# A helical minibinder against Cas2

The binder studied here covers a largely helical surface of Cas2, a CRISPR-associated endoribonuclease from unclassified Candidatus Margulisiibacteriota. The surface includes an arginine-rich stretch, a cluster of methionines with charged neighbours, and adjoining loops. The 94-residue binder meets it with its first and second helices.

Target sequence: MFVIVTFDIVQAPTRREMGRRIYRVAKVMKAFGHRVQKSVFECHLDNPQIETLKMRIMMEINIELGDNVRFYKVCNSCFEKIEVLGMEGVTEDQEVYIF

Starting design: NNEEEAEETKQDVKESLFMIKKGKEMAEIAFQKFEEELLEKGDLKRAKIYMELFFEFLEKKKDYIRLLFSIIEKVIESGNEKLLREIMEIIANN

Modelled complex:
Amino acid sequence: MFVIVTFDIVQAPTRREMGRRIYRVAKVMKAFGHRVQKSVFECHLDNPQIETLKMRIMMEINIELGDNVRFYKVCNSCFEKIEVLGMEGVTEDQEVYIF
Amino acid sequence: NNEEEAEETKQDVKESLFMIKKGKEMAEIAFQKFEEELLEKGDLKRAKIYMELFFEFLEKKKDYIRLLFSIIEKVIESGNEKLLREIMEIIANN
């Protein structure tokens, strides 16, 4: 399943704290997908992996300060229609990359 | 830049306390999901996933406890009694 994951770290007392929270969330996300923008990851995951990812993200964010993470689950037909203006295309599923 | 450093130290203490509490809460959730998958659903593969997350969250809690004590030790060694008092008040209120 293709999943677009976006995150927004809304408040921190300092710029240093903001950076650390962003770094920790991004570090979790890098194990599951490709960073395509500052706060946007493209992932090819099954349901157990999505549940694991959600649990690990919850460890790193502070909902009371307004941190939020969105999961956009994209069907295969909709995935094939994603358009990108830029140098890199949409993230392909590495496990289906057969030669 | 002592005032700025003192404020940063207080924020690091608050973050550590939050992460300790979060680690406990997330470990409890992981254990509840482990029990559900094992005892109610009989799904050993998913139960193992939540068992591993349980230990991962406990490890993170321990790491932040060590960090918190490291911060306190550095403040004690600095001799900044005002900052130490402020930090102990933050801890007592959490």
């Amino acid at each position: 399943m293709f999943v677009i994951v976006t995150f927004d770290i809304v408040q921190a007392p300092t710029r240093r704290e903001m950076g650390r929270r962003i770094y920790r969330v991004a570090k979790v996300m890098k194990a599951f997908g490709h960073r395509v923008q500052k706060s946007v990851f493209e992932c090819h995951l099954d349901n157990p992996q999505i549940e694991t990812l959600k649990m690990r993200i919850m460890m790193e964010i502070n909902i009371e300060l307004g941190d939020n993470v969105r999961f956009y689950k994209v069907c295969n037909s909709c995935f094939e229609k994603i358009e990108v203006l830029g140098m890199e295309g949409v993230t392909e599923d590495q496990e289906v990359y057969i030669f | 830049n002592n005032e700025e450093e003192a404020e940063e130290t207080k924020q690091d203490v608050k973050e550590s306390l939050f992460m300790i509490k979060k680690g406990k809460e997330m470990a409890e959730i992981a254990f509840q999901k482990f029990e559900e998958e094992l005892l109610e659903k009989g799904d050993l593969k998913r139960a193992k996933i939540y068992m591993e997350l349980f230990f991962e969250f406990l490890e993170k809690k321990k790491d932040y406890i060590r960090l918190l004590f490291s911060i306190i030790e550095k403040v004690i060694e600095s001799g900044n009694e005002k900052l130490l008092r402020e930090i102990m008040e933050i801890i007592a209120n959490n």

All structures and binding outcomes described here come from computational prediction, not measurement. Each mutant is built from, and compared with, the working design, meaning the best so far. Mutated positions belong to the binder, and target residues are identified as such.

## 1. Positions 23, 29 and 64

This mutant has phenylalanine in place of Gly23, valine in place of Ile29 and tryptophan in place of Tyr64. Ile29 rests on target Met55, while Gly23 and Tyr64 graze target Met59 and Arg24, respectively. Predicted engagement wanes sharply. No reliable complex emerges; a ring replacing glycine may crowd the interface, but its effect is not isolated.

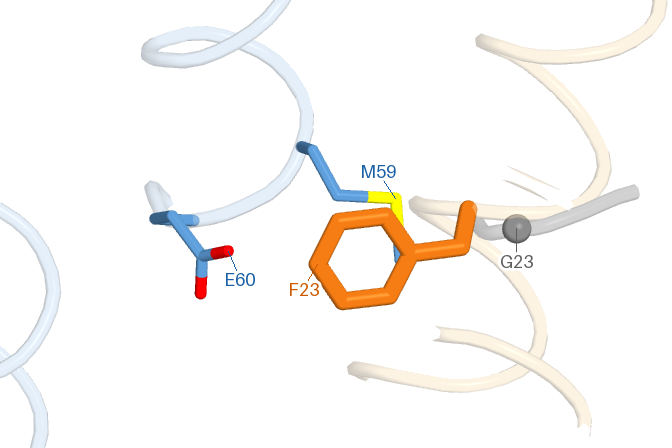
Phenylalanine in place of Gly23, overlaid on the earlier pose near target Met59 and Glu60, with the old residue gray, the new orange and the target's residues blue. In every panel, a dashed line is a polar contact in that particular model; some don't hold up in repeat predictions, and the text doesn't count them.

## 2. Positions 29 and 60

Lysine goes in place of Ile29, beside target Met55, and leucine in place of Lys60, which lies against target Met59 and pairs with target Glu60. When these are introduced, predicted binding is greatly weakened. Leu60 keeps the methionine contact but cannot form a salt bridge. Lys29 scarcely reaches Met55, and binder Lys33 leaves it, so both packing and charge pairing may suffer.

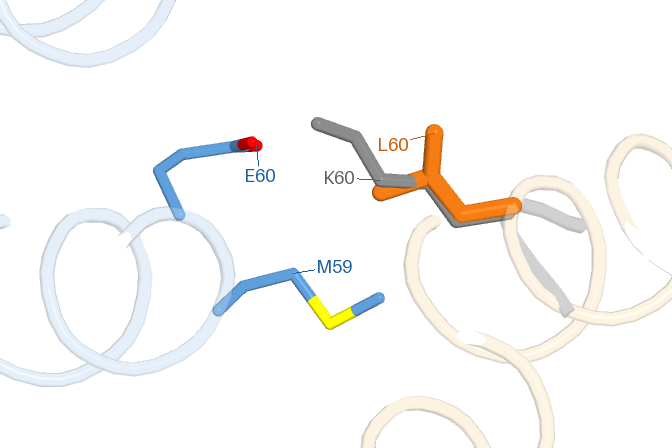
Leucine in place of Lys60, with target Met59 and Glu60.

## 3. Positions 16 and 67

Valine in place of Ser16 accompanies alanine in place of Leu67; neither original residue steadily touches the target. It seems from the prediction that this mutant binds more strongly, and it becomes the working design. The new residues also stay clear of the target, though binder Gln11 gains contact with target Thr14. The contacts offer little explanation, and the benefit may be indirect.

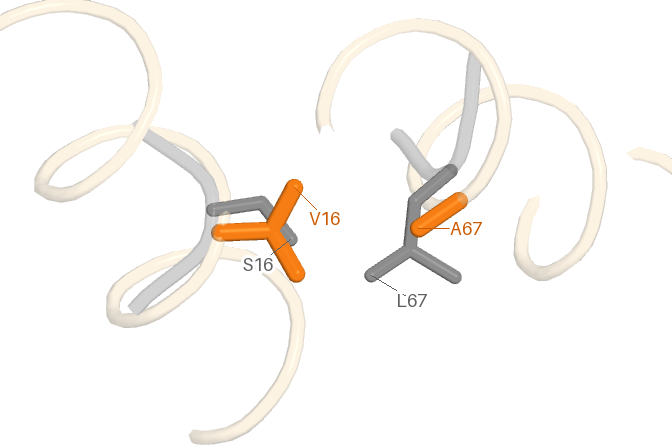
Valine in place of Ser16 and alanine in place of Leu67, with no target residue close enough to draw.

## 4. Positions 18 and 22

The mutations are tyrosine in place of Phe18, which sits against target Asn62, and isoleucine in place of Lys22, which touches target Met59 and hydrogen-bonds to the backbone of target Met58 and Ile61. Together they make predicted binding much weaker. The mutant cannot be placed with confidence. Isoleucine lacks an amino group to offer the backbone at this helix end, a plausible cause.

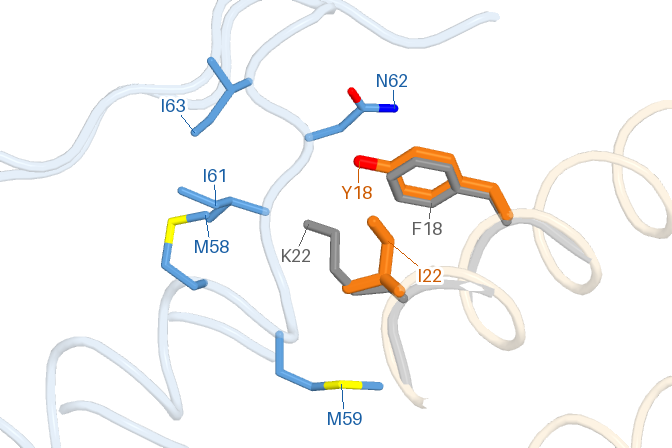
Tyrosine in place of Phe18 and isoleucine in place of Lys22, overlaid on the earlier pose near target Met58, Met59, Ile61 and Asn62.

## 5. Positions 15 and 29

Glutamine stands in place of Glu15, and leucine in place of Ile29, now only brushing target Met55. Glu15 forms salt bridges with target Arg20 and Arg24 while lying against the like-charged target Glu17. The computed verdict is reduced binding. Leu29 settles onto Met55 and Gln15 hydrogen-bonds to Glu17, but these gains apparently cannot repay the lost arginine pairing.

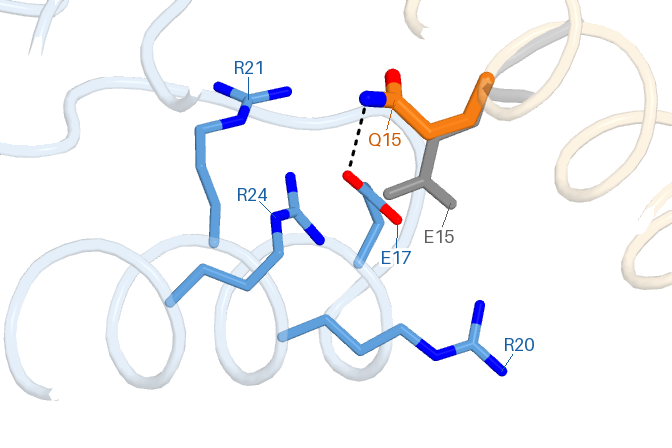
Glutamine in place of Glu15, with target Glu17, Arg20 and Arg24.

## 6. Positions 11 and 15

The binder receives methionine in place of Gln11, which lies on target Pro13 and Thr14, and lysine in place of the arginine-paired Glu15. The predicted outcome is a steep decline. Met11 only skims Thr14. Lys15 pairs with target Glu17 but approaches the positive target Arg20, while binder Asp12 loses its salt bridges and binder Met19 leaves target Met59. Repulsion may unsettle this region.

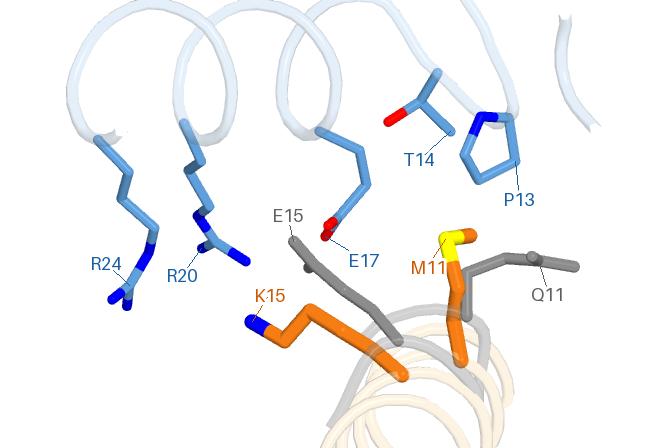
Lysine in place of Glu15 and methionine in place of Gln11, with target Pro13, Thr14, Glu17, Arg20 and Arg24.

## 7. Positions 19, 56 and 60

This mutant carries isoleucine in place of Met19, aspartate in place of Glu56 and phenylalanine in place of Lys60. Met19 and Lys60 touch target Met59; Glu56 and Lys60 pair with target Arg56 and Glu60, respectively. Modelled engagement falls steeply. Asp56 keeps its salt bridge, but Ile19 barely reaches the target and Phe60 retains only the packing. As in mutant 2, losing this lysine's charge may contribute.

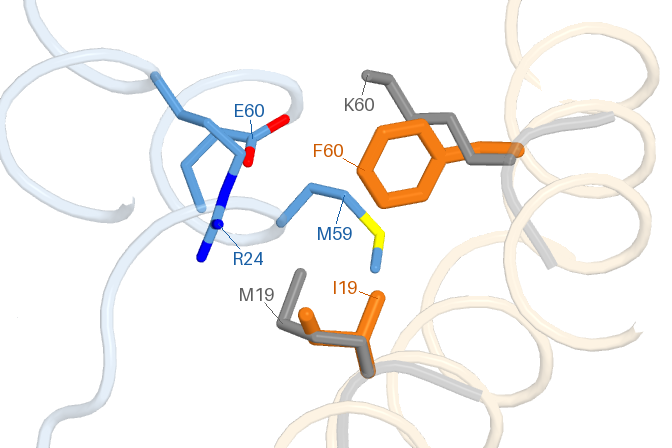
Phenylalanine in place of Lys60 and isoleucine in place of Met19, with target Arg24, Met59 and Glu60.

## 8. Positions 12, 18 and 22

Glutamine goes in place of Asp12, the partner of target Arg16 and Arg20. With it come isoleucine in place of Phe18, beside target Asn62, and valine in place of the backbone-bonding Lys22. Once these are introduced, expected binding is severely weakened. Ile18 touches target Asn62 and Glu64, but Gln12 disengages and binder Glu8 loses its salt bridge to Arg16. Val22 cannot supply the lysine's hydrogen bonds, probably adding to the cost.

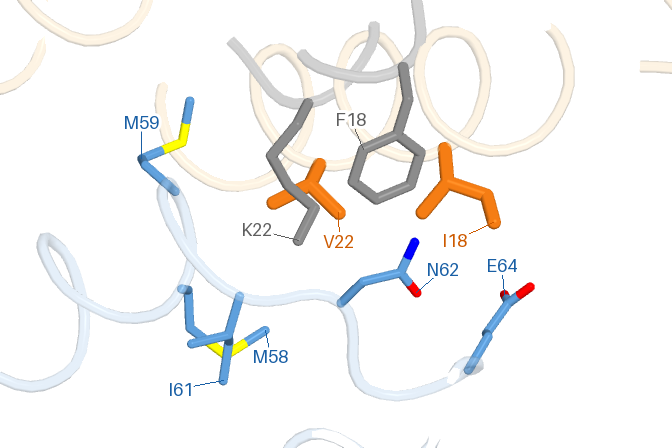
Valine in place of Lys22 and isoleucine in place of Phe18, with target Met58, Met59, Ile61, Asn62 and Glu64.

## 9. Positions 15 and 53

Aspartate in place of the arginine-paired Glu15 is combined with valine in place of Leu53, which rests on target Thr52 and Met55. The mutant appears, in the model, to bind far less strongly. Asp15 stays near the like-charged target Glu17 without bridging to the arginines, and Val53 keeps only Thr52. Both side chains are probably too short.

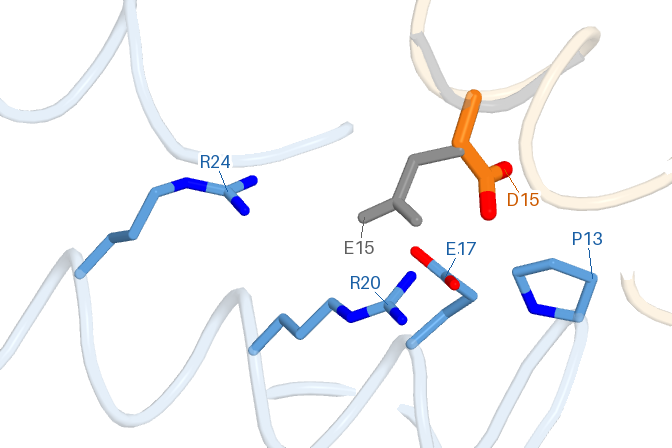
Aspartate in place of Glu15, with target Glu17, Arg20 and Arg24.

## 10. Positions 11 and 12

Glutamate goes in place of both Gln11, on target Pro13 and Thr14, and Asp12, paired with target Arg16 and Arg20. This makes essentially no difference to predicted binding, and the working design is retained. Glu11 lies near the negative target Glu17, and Glu12 has no steady partner. The original contacts appear dispensable in this combination.

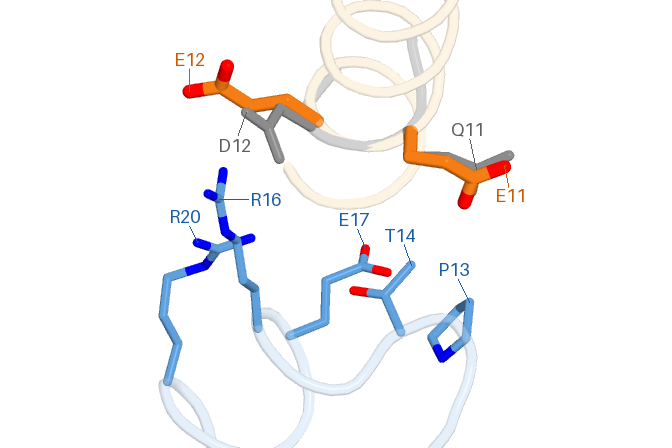
Glutamate in place of Gln11 and Asp12, with target Pro13, Thr14, Arg16, Glu17 and Arg20.

## 11. Positions 56 and 58

Here aspartate stands in place of Glu56, the partner of target Arg56, and threonine in place of Leu58, which has no lasting target contact. The predicted verdict is roughly unchanged binding, and neither mutation is kept. Asp56 preserves the salt bridge, suggesting that either acid serves and that the other mutations caused the decline in mutant 7.

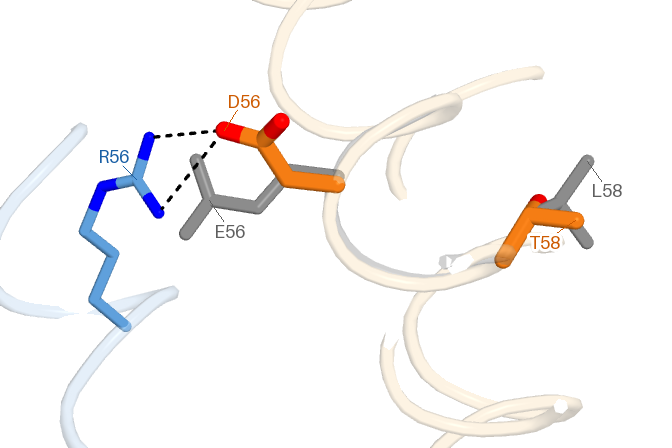
Aspartate in place of Glu56 and threonine in place of Leu58, with target Arg56.

## 12. Positions 37, 40 and 49

The binder receives lysine in place of Glu37, valine in place of Glu40 and methionine in place of Ile49. Neither glutamate steadily contacts the target, and Ile49 grazes target Pro48 and Thr52. The computed outcome is an improvement, making this the working design. Met49 lies against target Pro48 and Glu51, and binder Arg46 adds packing on Glu51. Methionine's flexible reach may help, although the other mutations could contribute without touching the target.

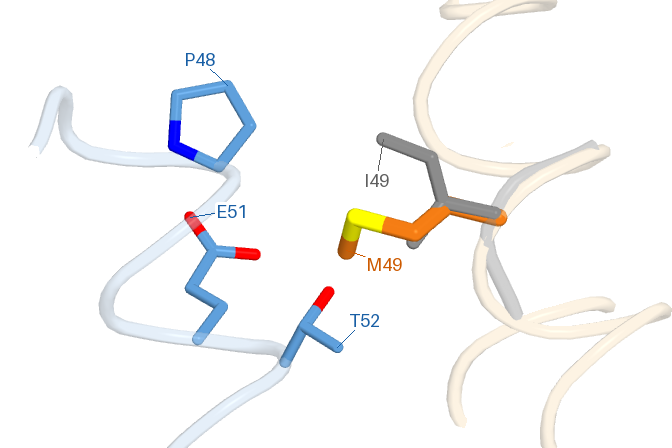
Methionine in place of Ile49, with target Pro48, Glu51 and Thr52.

## 13. Positions 8, 15 and 26

This mutant has aspartate in place of Glu8, paired with target Arg16, glycine in place of the arginine-paired Glu15, and phenylalanine in place of Met26, which spans target Met55, Met58 and Met59. Predicted engagement drops markedly. Asp8 keeps its salt bridge, but Gly15 loses contact and Phe26 misses Met55. Lost charge pairing, glycine's poor helix propensity and a rigid ring could each be responsible.

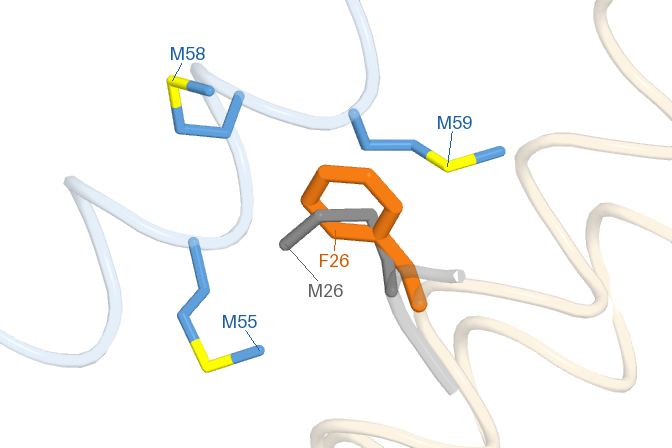
Phenylalanine in place of Met26, with target Met55, Met58 and Met59.

## 14. Positions 8 and 53

Aspartate in place of Glu8, the partner of target Arg16, joins valine in place of Leu53, on target Thr52 and Met55. With these introduced, modelled binding is weakened. Asp8 now only brushes target Thr14 and Arg16, and Val53 again misses Met55. A salt bridge appears between binder Lys45 and target Asp46, but apparently does not compensate for the shortened side chains.

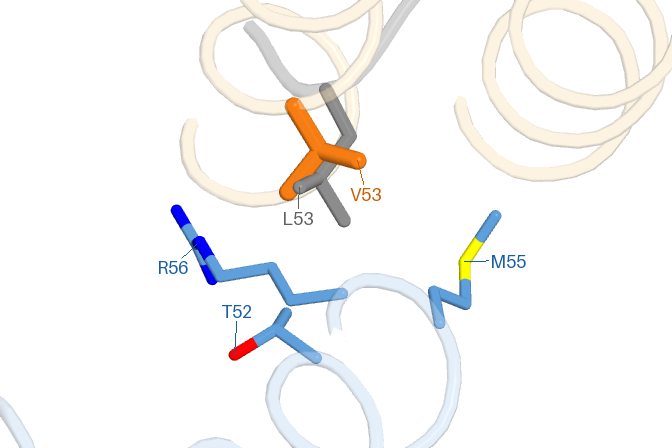
Valine in place of Leu53, with target Thr52, Met55 and Arg56.

## 15. Positions 23, 33 and 49

The mutations are glutamate in place of Gly23, close to target Met59; glycine in place of Lys33, on target Met55; and phenylalanine in place of Met49, on target Pro48 and Glu51. The prediction suggests that this mutant binds much less strongly. It yields no dependable arrangement to inspect. As in mutant 1, position 23 may lack room, though neither mutant tests it alone.

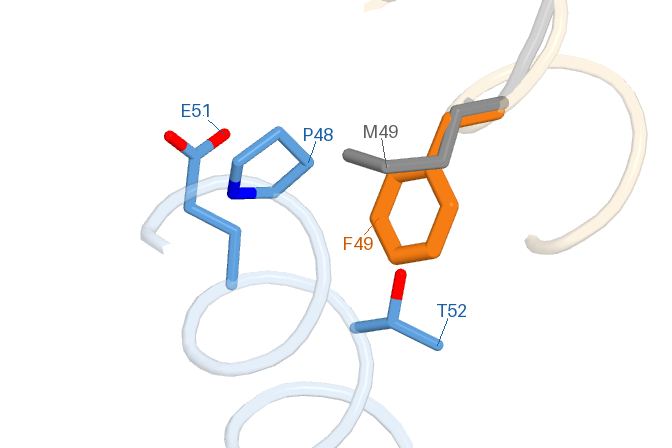
Phenylalanine in place of Met49, overlaid on the earlier pose near target Pro48, Glu51 and Thr52.

## 16. Positions 30, 46 and 50

Tyrosine goes in place of Ala30, histidine in place of Arg46 and lysine in place of Tyr50. Ala30 skims target Met55, Arg46 touches target Pro48 and pairs with target Glu51, and Tyr50 hydrogen-bonds to Glu51 while resting on Met55. These mutations make predicted binding far weaker. The complex is too uncertain to interpret, but crowding near Met55 and disrupted bonding to Glu51 are both plausible.

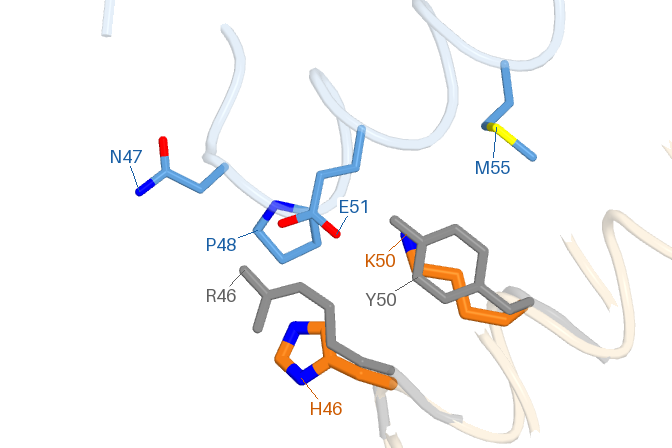
Histidine in place of Arg46 and lysine in place of Tyr50, overlaid on the earlier pose near target Pro48, Glu51 and Met55.

## 17. Positions 12, 22 and 30

Glutamate stands in place of Asp12, paired with target Arg16 and Arg20, and valine in place of both Lys22, bonded to the target backbone, and Ala30, near target Met55. The modelled verdict is greatly reduced binding. No trustworthy placement results. Since mutant 10 tolerates Glu12, suspicion falls on the valines, particularly at position 22, where every replacement accompanies a large decline.

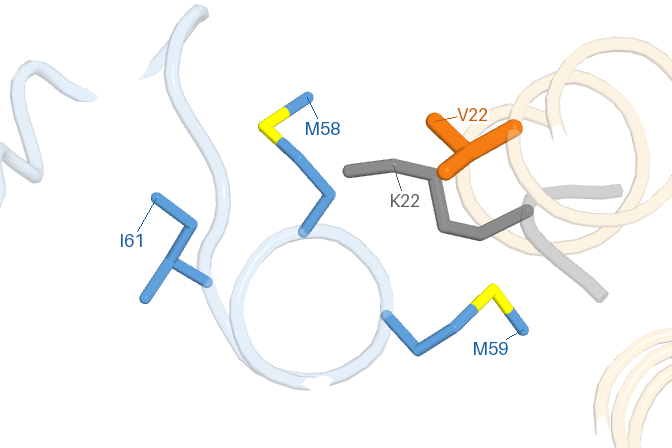
Valine in place of Lys22, overlaid on the earlier pose near target Met58, Met59 and Ile61.

## The best design and what the target favors

Mutant 12 is the best design overall, with a confidently modelled interface and better predicted binding than the start. It carries Val16 and Ala67 from mutant 3, together with Lys37, Val40 and Met49.

Final design: NNEEEAEETKQDVKEVLFMIKKGKEMAEIAFQKFEEKLLVKGDLKRAKMYMELFFEFLEKKKDYIRALFSIIEKVIESGNEKLLREIMEIIANN

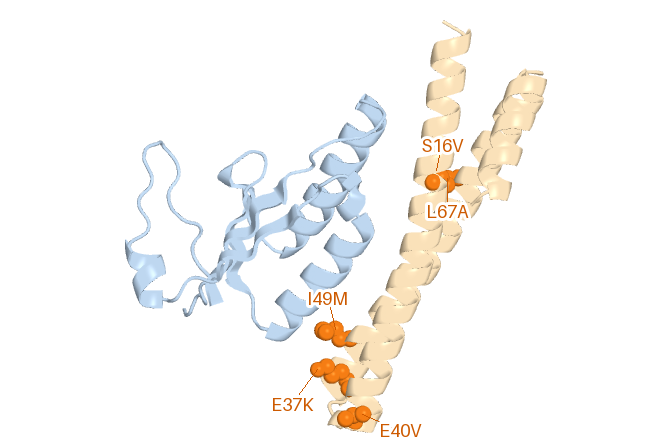
The final complex, with the target pale blue, the binder pale orange and side chains that differ from the start as orange spheres.

Because mutations are always combined, preferences at single positions remain inferences. The predictions favor a nonpolar core, with binder Met26, Leu53 and Phe57 covering the target's methionine cluster and binder Met49 reaching target Pro48. Around it they favor long polar side chains: glutamate at 15 for target Arg20 and Arg24, lysine at 22 for the backbone of target Met58 and Ile61, lysine at 60 for target Glu60, and Arg46 and Tyr50 for target Glu51. Either acid appears to suit position 56, and positions 11 and 12 tolerate paired glutamates.

The predictions argue against shortening Leu53, altering the charge or reach of Glu15, and putting hydrophobic residues in place of Lys22 or Lys60. More tentatively, they favor keeping Gly23 and Ala30 small where the binder passes close to the target's methionines.